Scientist: The target is an RNA polymerase sigma-70 factor from Fulvivirga, possibly just one domain of it.

Target sequence: MKEPDLILFNKIKKGNKEALESLFVKYYSSLCNFVNHLITDPESAEEIVSDVFFLIWAERKKLTIHSNTKSYLFTIARNKALLHIKKRPFISENIDSALNTEDFNNPETHLLFNELNTLYQRAYEALPSQCKLIFKMHKIDGLKYVQIAEVLNISIKTVENQMGKSLKLIREAILSYQLEKD

Starting minibinder: MSEEEELEEFEEVLLKRLKSFLKNLVFGPSDDDSPEMREFREDMAEELAEIFYRRFKKRLERRRAARAAAQ

Predicted structure:
């Protein structure tokens, strides 16, 4: 029978290394997948997740016991991933997918899709911090609204509202640029 | 197929690819969306695709006219 996460966390606070190892084995792969969705860098994702467990051990006596240990782990991992993202340029892998067919691999279509991607990147970077994070988690990282709500400890309604706000702001930014170029 | 039919088919496929690109790039997976949000995402992608396609098509038409005049 698997021990509840809360019991494992209490044992960790008391210095039980086997409990830390049990928690590590249970969540390592899912945390690495989650962080890699945010940063698109598997080696850095593994380093970040290892740092999460190192932090838990090092600060174990100060840590608050949470009724949802999974959400707590993912929150820490998310925060570390966000610090990592702030040091990295924006990644635009979707253009290569859109242009990988021979029918559309020519200079004119490349210019068109590059212009669209540039406008999207500018609009995305201009998003307010909370909307930008939620938009990236959903759009780029592929997380469902319920997963985002759980990780960020906010309501699904808040996730939906922030997604709607992000989309409206992106639309307005792209349309505003097109009007100026007329 | 005539050259005109091939060009019209290419432009139709290009517009479809623009809509798909904008949908994927801007919107991501939409399984969780309410019907209203899903409709908004679709309308936005179509709106933006039509605007960019219209501008692109005007550039192509100007280039074709310039080449025809030079010949």
């Amino acid at each position: 029978m698997k021990e509840p996460d809360l019991i494992l966390f209490n044992k960790i606070k008391k210095g039980n290394k086997e409990a830390l190892e049990s928690l590590f084995v249970k969540y390592y792969s899912s945390l690495c997948n989650f962080v890699n969705h945010l940063i698109t860098d598997p080696e850095s994702a593994e380093e970040i997740v290892s740092d999460v467990f190192f932090l838990i051990w090092a600060e174990r006596k100060k840590l608050t016991i949470h009724s949802n240990t999974k959400s707590y782990l993912f929150t820490i991992a998310r925060n570390k991933a966000l610090l990592h993202i702030k040091k990295r340029p924006f990644i635009s892998e979707n253009i290569d997918s859109a242009l990988n067919t021979e029918d559309f691999n020519n200079p004119e279509t490349h210019l068109l899709f590059n212009e669209l991607n540039t406008l999207y990147q500018r609009a995305y970077e201009a998003l307010p911090s909370q909307c930008k994070l939620i938009f990236k988690m959903h759009k780029i990282d592929g997380l469902k609204y319920v997963q985002i709500a759980e990780v960020l400890n906010i309501s699904i309604k808040t996730v939906e509202n922030q997604m709607g706000k992000s989309l409206k702001l992106i639309r307005e930014a792209i349309l505003s640029y097109q009007l100026e170029k007329d | 197929m005539s050259e005109e039919e091939e060009l019209e088919e290419f432009e139709e496929v290009l517009l479809k690819r623009l809509k798909s690109f904008l949908k994927n790039l801007v919107f991501g997976p939409s399984d969780d969306d309410s019907p209203e949000m899903r409709e908004f995402r679709e309308d936005m992608a179509e709106e933006l695709a039509e605007i960019f396609y219209r501008r692109f098509k005007k550039r192509l038409e100007r280039r074709r006219a310039a080449r025809a005049a030079a010949q």

Colleague: All structures and binding changes here are computed predictions, not measurements.

Scientist: What is the expected outcome of L25A+M37T+F52V in the binder?

Colleague: Binding is likely impaired relative to the starting template. In the template, L25 on helix 1 meets target Y120. On helix 2, M37 lies against target G164, and F52 covers L112, L116, L119 and I174. All three swaps shrink side chains, plausibly costing hydrophobic contact, but the design has no reliable placement to show that.

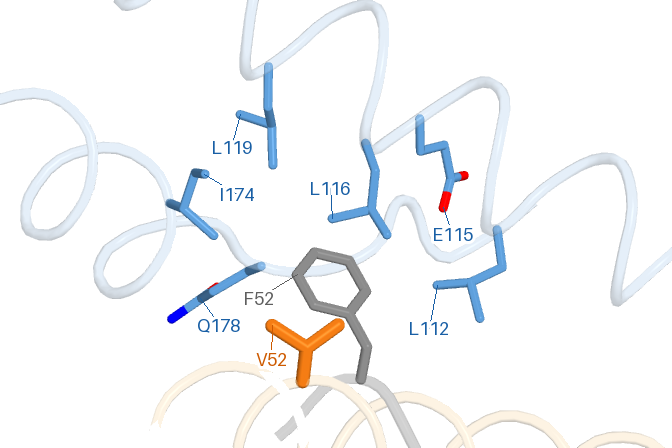
F52V near target L112, L116, L119 and I174, with the old side chain gray, the new one orange and target residues blue. In every panel, a dashed line is a polar contact in that particular model; the text follows the consensus of the predictions, so the two can differ.

Scientist: Is F40M+L48F an improvement or a regression?

Colleague: Neither; it is predicted to perform on par. On helix 2, M40 keeps target L167 but loses K168, while F48 keeps I174 and trades L175 for R171. Both stay hydrophobic, which may explain the tolerance.

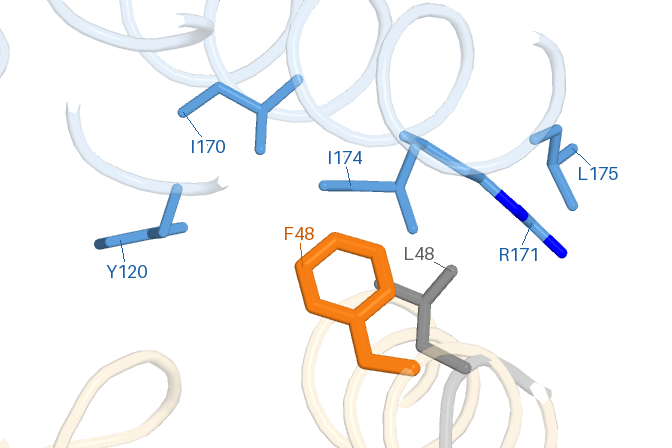
L48F near target R171, I174 and L175.

Scientist: Would R17T+D32F+M44F mature affinity?

Colleague: No, predicted affinity erodes. In the template, R17 on helix 1 touches target F104, loop residue D32 hydrogen-bonds to the Y145 backbone, and M44 on helix 2 contacts L167, I170 and R171. Phenylalanine cannot accept hydrogen bonds as aspartate does, but the pose is too uncertain to assign blame.

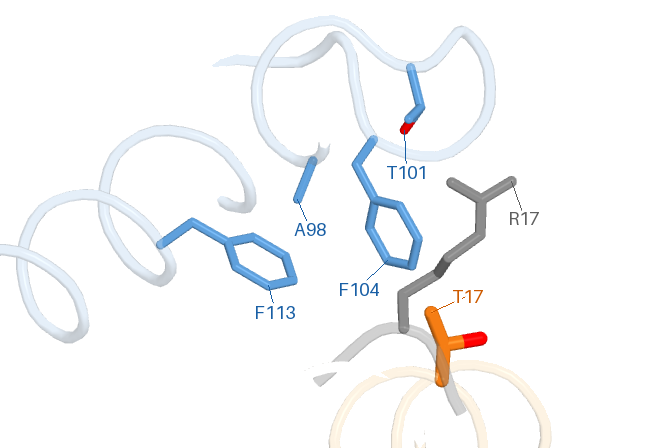
R17T near target A98, T101 and F104.

Scientist: What should I expect from R17Q+V26L?

Colleague: Binding is likely much improved, and this becomes the template. On helix 1, the now uncharged position 17 moves from target F104 to A98. V26 contacted Y120 and I170, whereas L26 only grazes L167. Binder R55 also gains contact with target Q178. These modest changes don't readily explain so large a gain, and neither swap is isolated.

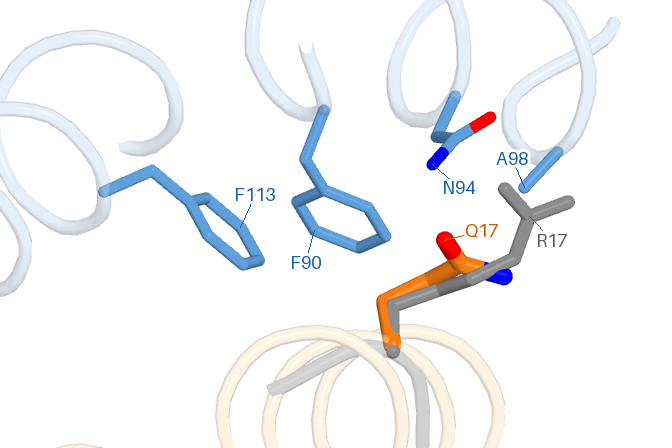
R17Q near target N94, A98 and F113, with the old binder laid onto the new pose.

Scientist: Does L25M+P29H+M44W improve on that template or regress?

Colleague: It is a large predicted regression. The swaps alter L25 at target Y120, loop residue P29 at H138 and G142, and M44 at L167, I170 and R171. Losing proline may loosen the loop, and tryptophan may crowd its site, though no trustworthy pose emerges.

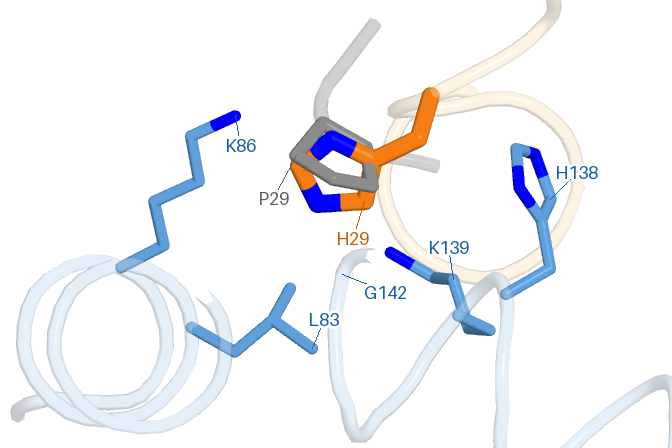
P29H near target H138, K139 and G142.

Scientist: Is L25D+R59L affinity-maturing?

Colleague: No, modelled affinity falls sharply. D25 leaves target Y120, instead touching N94 and making a backbone hydrogen bond to K139. On helix 2, L59 loses arginine's salt bridge to target E115. A charge probably suits the aromatic Y120 poorly, and leucine cannot pair with an acid, so either could contribute.

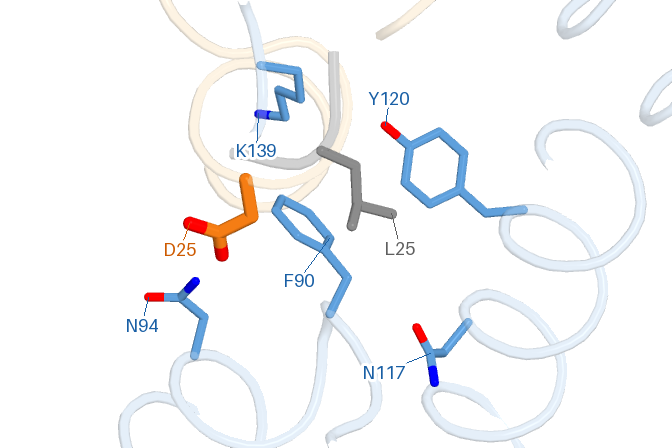
L25D near target N94, Y120 and K139.

Scientist: What is the forecast for L18Y+P29V?

Colleague: Binding is likely severely impaired. L18 on helix 1 normally nestles against target L112 and F113, where tyrosine may be too large or polar. Valine removes the loop's proline beside H138 and G142. Both explanations are tentative, since the model cannot settle on a pose.

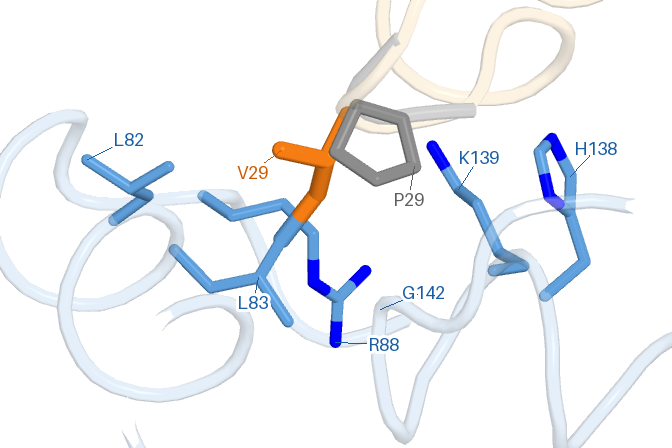
P29V near target H138, K139 and G142.

Scientist: Is F40P+I51D+F56G a step forward or back?

Colleague: A long step back in predicted binding. F40 contacted target L167, I51 skimmed L175, and F56 covered E108 and L112. Proline and glycine remove aromatic rings and tend to destabilize helices, so helix 2 itself may suffer. The new placement is too uncertain to say.

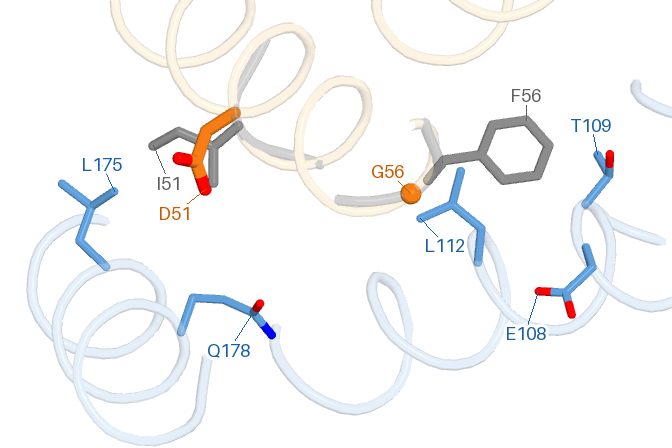
F56G and I51D near target E108, L112 and L175, with the variant laid onto the earlier design's pose.

Scientist: Would F10K+R55K+L60Q count as affinity maturation?

Colleague: Yes, predicted affinity rises, and this is the new template. K10 on helix 1 keeps target F104 and adds T101. On helix 2, K55 retains the Q178 hydrogen bond and switches its salt bridge from D182 to E115. Q60 brushes E108, where leucine had no lasting contact. Another positive charge beside E115 plausibly helps, but credit belongs to the set.

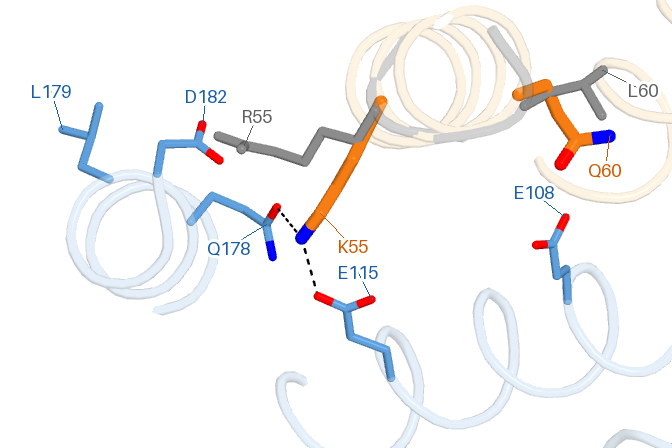
R55K and L60Q near target E108, E115, Q178 and D182.

Scientist: How is E11D+I51S+R63V expected to fare?

Colleague: Likely comparable to the template, which stays. On helix 1, the shorter D11 loses target F104. On helix 2, S51 still just skims L175, and V63 gives up the E108 salt bridge. The pose shifts, and binder S30 gains a hydrogen bond to the target G142 backbone. The lost contacts seem dispensable or compensated.

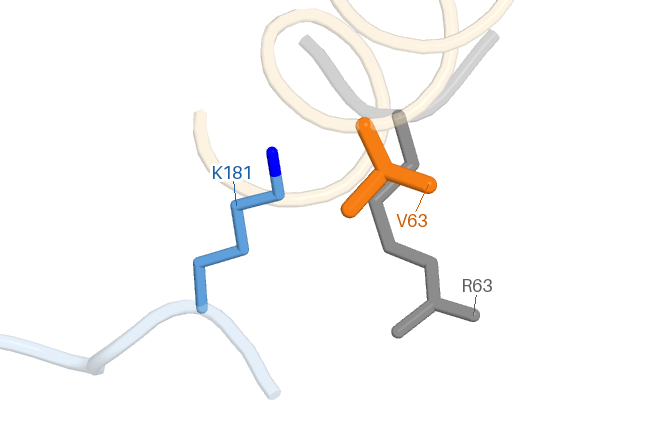
R63V and target K181, with the old binder laid onto the new pose.

Scientist: Is M37L+L48F+R63K an improvement or a regression?

Colleague: A predicted regression. L37 trades target G164 for Y145, M163 and L167. F48 contacts I170, R171 and I174 but loses L175, while K63 preserves the E108 salt bridge. Elsewhere, binder K10 loses target T101, and F21 changes partners. The contacts offer no clear cause, especially as L48F was tolerated alongside F40M.

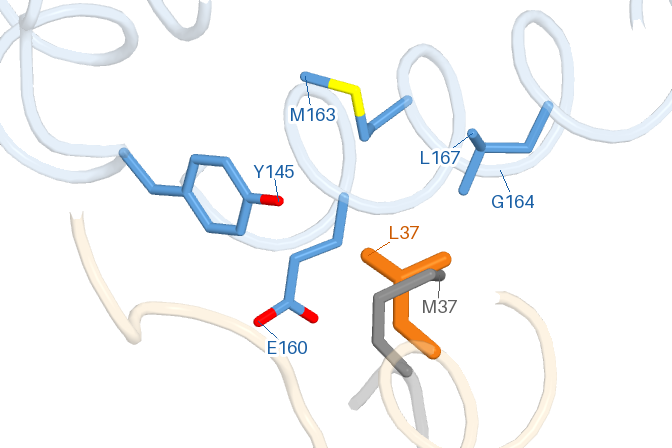
M37L near target Y145, M163, G164 and L167.

Scientist: Does M44L+E47S+F52I mature affinity?

Colleague: No, computed affinity erodes badly. Along helix 2, L44 keeps target R171 but loses L167 and I170, and S47 drops the R171 salt bridge. I52 retains L116 and I174 and gains Y177, but loses L112, L119 and Q178. The pose shifts too. I infer that these shorter side chains cannot span the same hydrophobic surface.

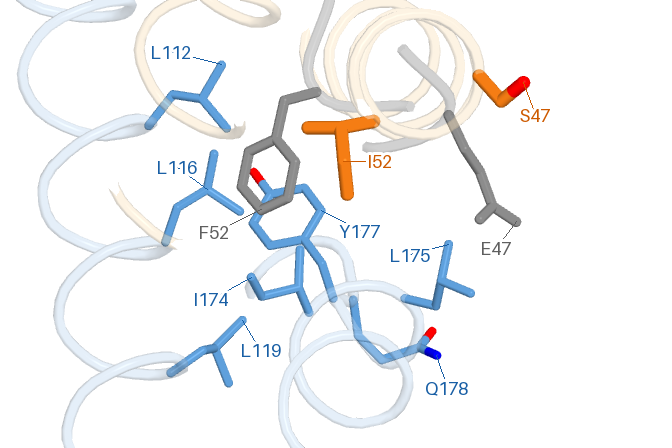
F52I and E47S, with target L112, L116, L119, I174 and Y177.

Scientist: What is the outlook for E11V+G28Q+L48G?

Colleague: Binding is likely far weaker. V11 loses target F104, although so did D11 in a design that held level. Loop residue Q28 makes a backbone hydrogen bond to K139, which glycine only brushed. G48 loses I174 and scarcely reaches L175, and the pose moves. Stripping that hydrophobic side chain from helix 2 is a plausible cause.

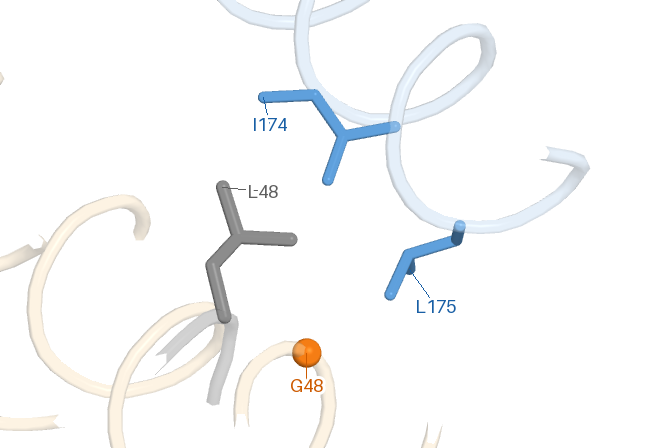
L48G near target I174 and L175.

Scientist: Is N24E+L26E+D32L better or worse?

Colleague: Much worse, by prediction. In a shifted pose, E24 near the end of helix 1 exchanges its backbone hydrogen bond to target K139 for a salt bridge with R88. E26, formerly grazing Y120 and L167, now bonds to K139 through the backbone. L32 still touches Y145, but both it and binder D33 lose their hydrogen bonds there. The new bonds apparently don't make up for the loop's lost anchoring.

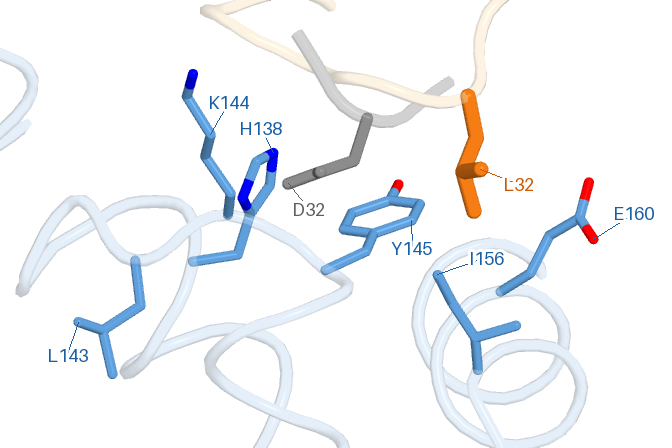
D32L near target H138, K144 and Y145.

Scientist: Would Q17Y+L18M+F21I be affinity-maturing?

Colleague: No, expected affinity drops steeply. On helix 1, Y17 moves from target A98 to T101, and M18 keeps L112 and F113. F21 reached F90, I91, F113, L116 and N117, whereas I21 meets only A98 and F113. Losing that broad aromatic contact may be the main cost, though it isn't isolated.

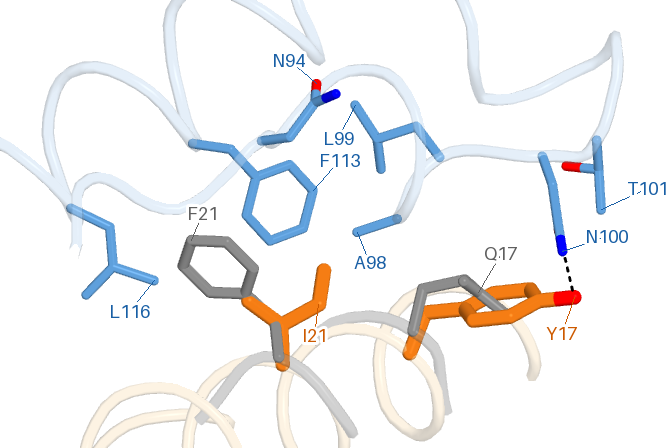
F21I and Q17Y near target A98, T101, F113 and L116.

Scientist: What is expected of L7F+F21Y+N24E?

Colleague: Binding is likely comparable, so the template stands. F7, early in helix 1, loses target F104. Y21 gives up F90 and I91 but keeps F113 and L116 and hydrogen-bonds to N117, suggesting either aromatic ring can serve. E24 retains the K139 bond, which fits a backbone interaction that needs no asparagine.

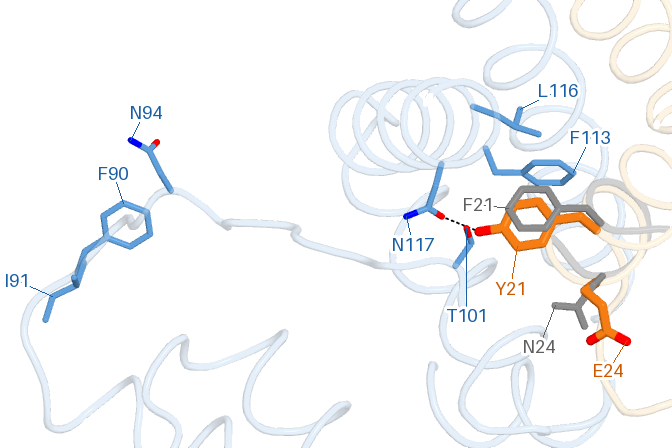
F21Y and N24E, with target F90, I91, F113, L116 and N117.

Scientist: Which design is best overall?

Colleague: The one carrying R17Q+V26L and F10K+R55K+L60Q. It is predicted to bind far better than the start, with a confidently modelled interface.

Final sequence: MSEEEELEEKEEVLLKQLKSFLKNLLFGPSDDDSPEMREFREDMAEELAEIFYRKFKKRQERRRAARAAAQ

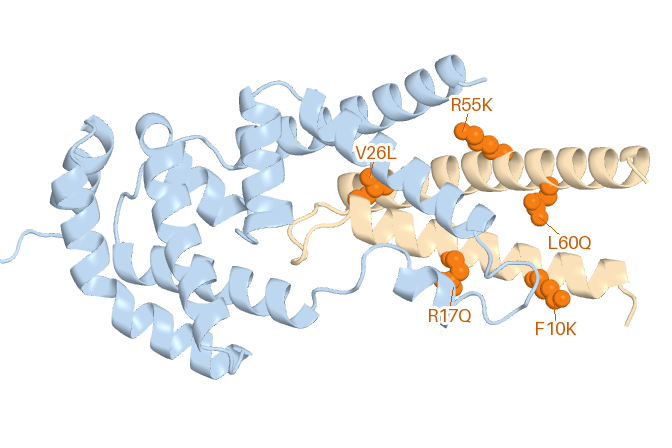
The whole final complex, with the target pale blue, the binder pale orange and side chains that differ from the start as orange spheres.

Scientist: What does this target want from a binder?

Colleague: The predictions favor hydrophobic coverage from both helices, although the swaps came in groups, so single-position preferences are inferences. Helix 1 offers L14 and L18 to target F113, an aromatic ring at 21 to F113 and L116, and L25 to Y120. Helix 2 offers M44 to target L167 and I170, leucine or possibly phenylalanine at 48 to I174, and F52 and F56 around L112.

Around that core, they favor keeping P29 and the hydrogen bonds from D32, D33 and R41 to target Y145. Binder E47 pairs with target R171, and K55 and R59 with E115. Q17 and L26 are worth keeping together, while binder positions 7, 11 and 63 look more forgiving.

The predictions argue against shrinking the core side chains, putting a charge at 25, replacing D32 with a hydrophobic residue, or introducing glycine or proline into helix 2.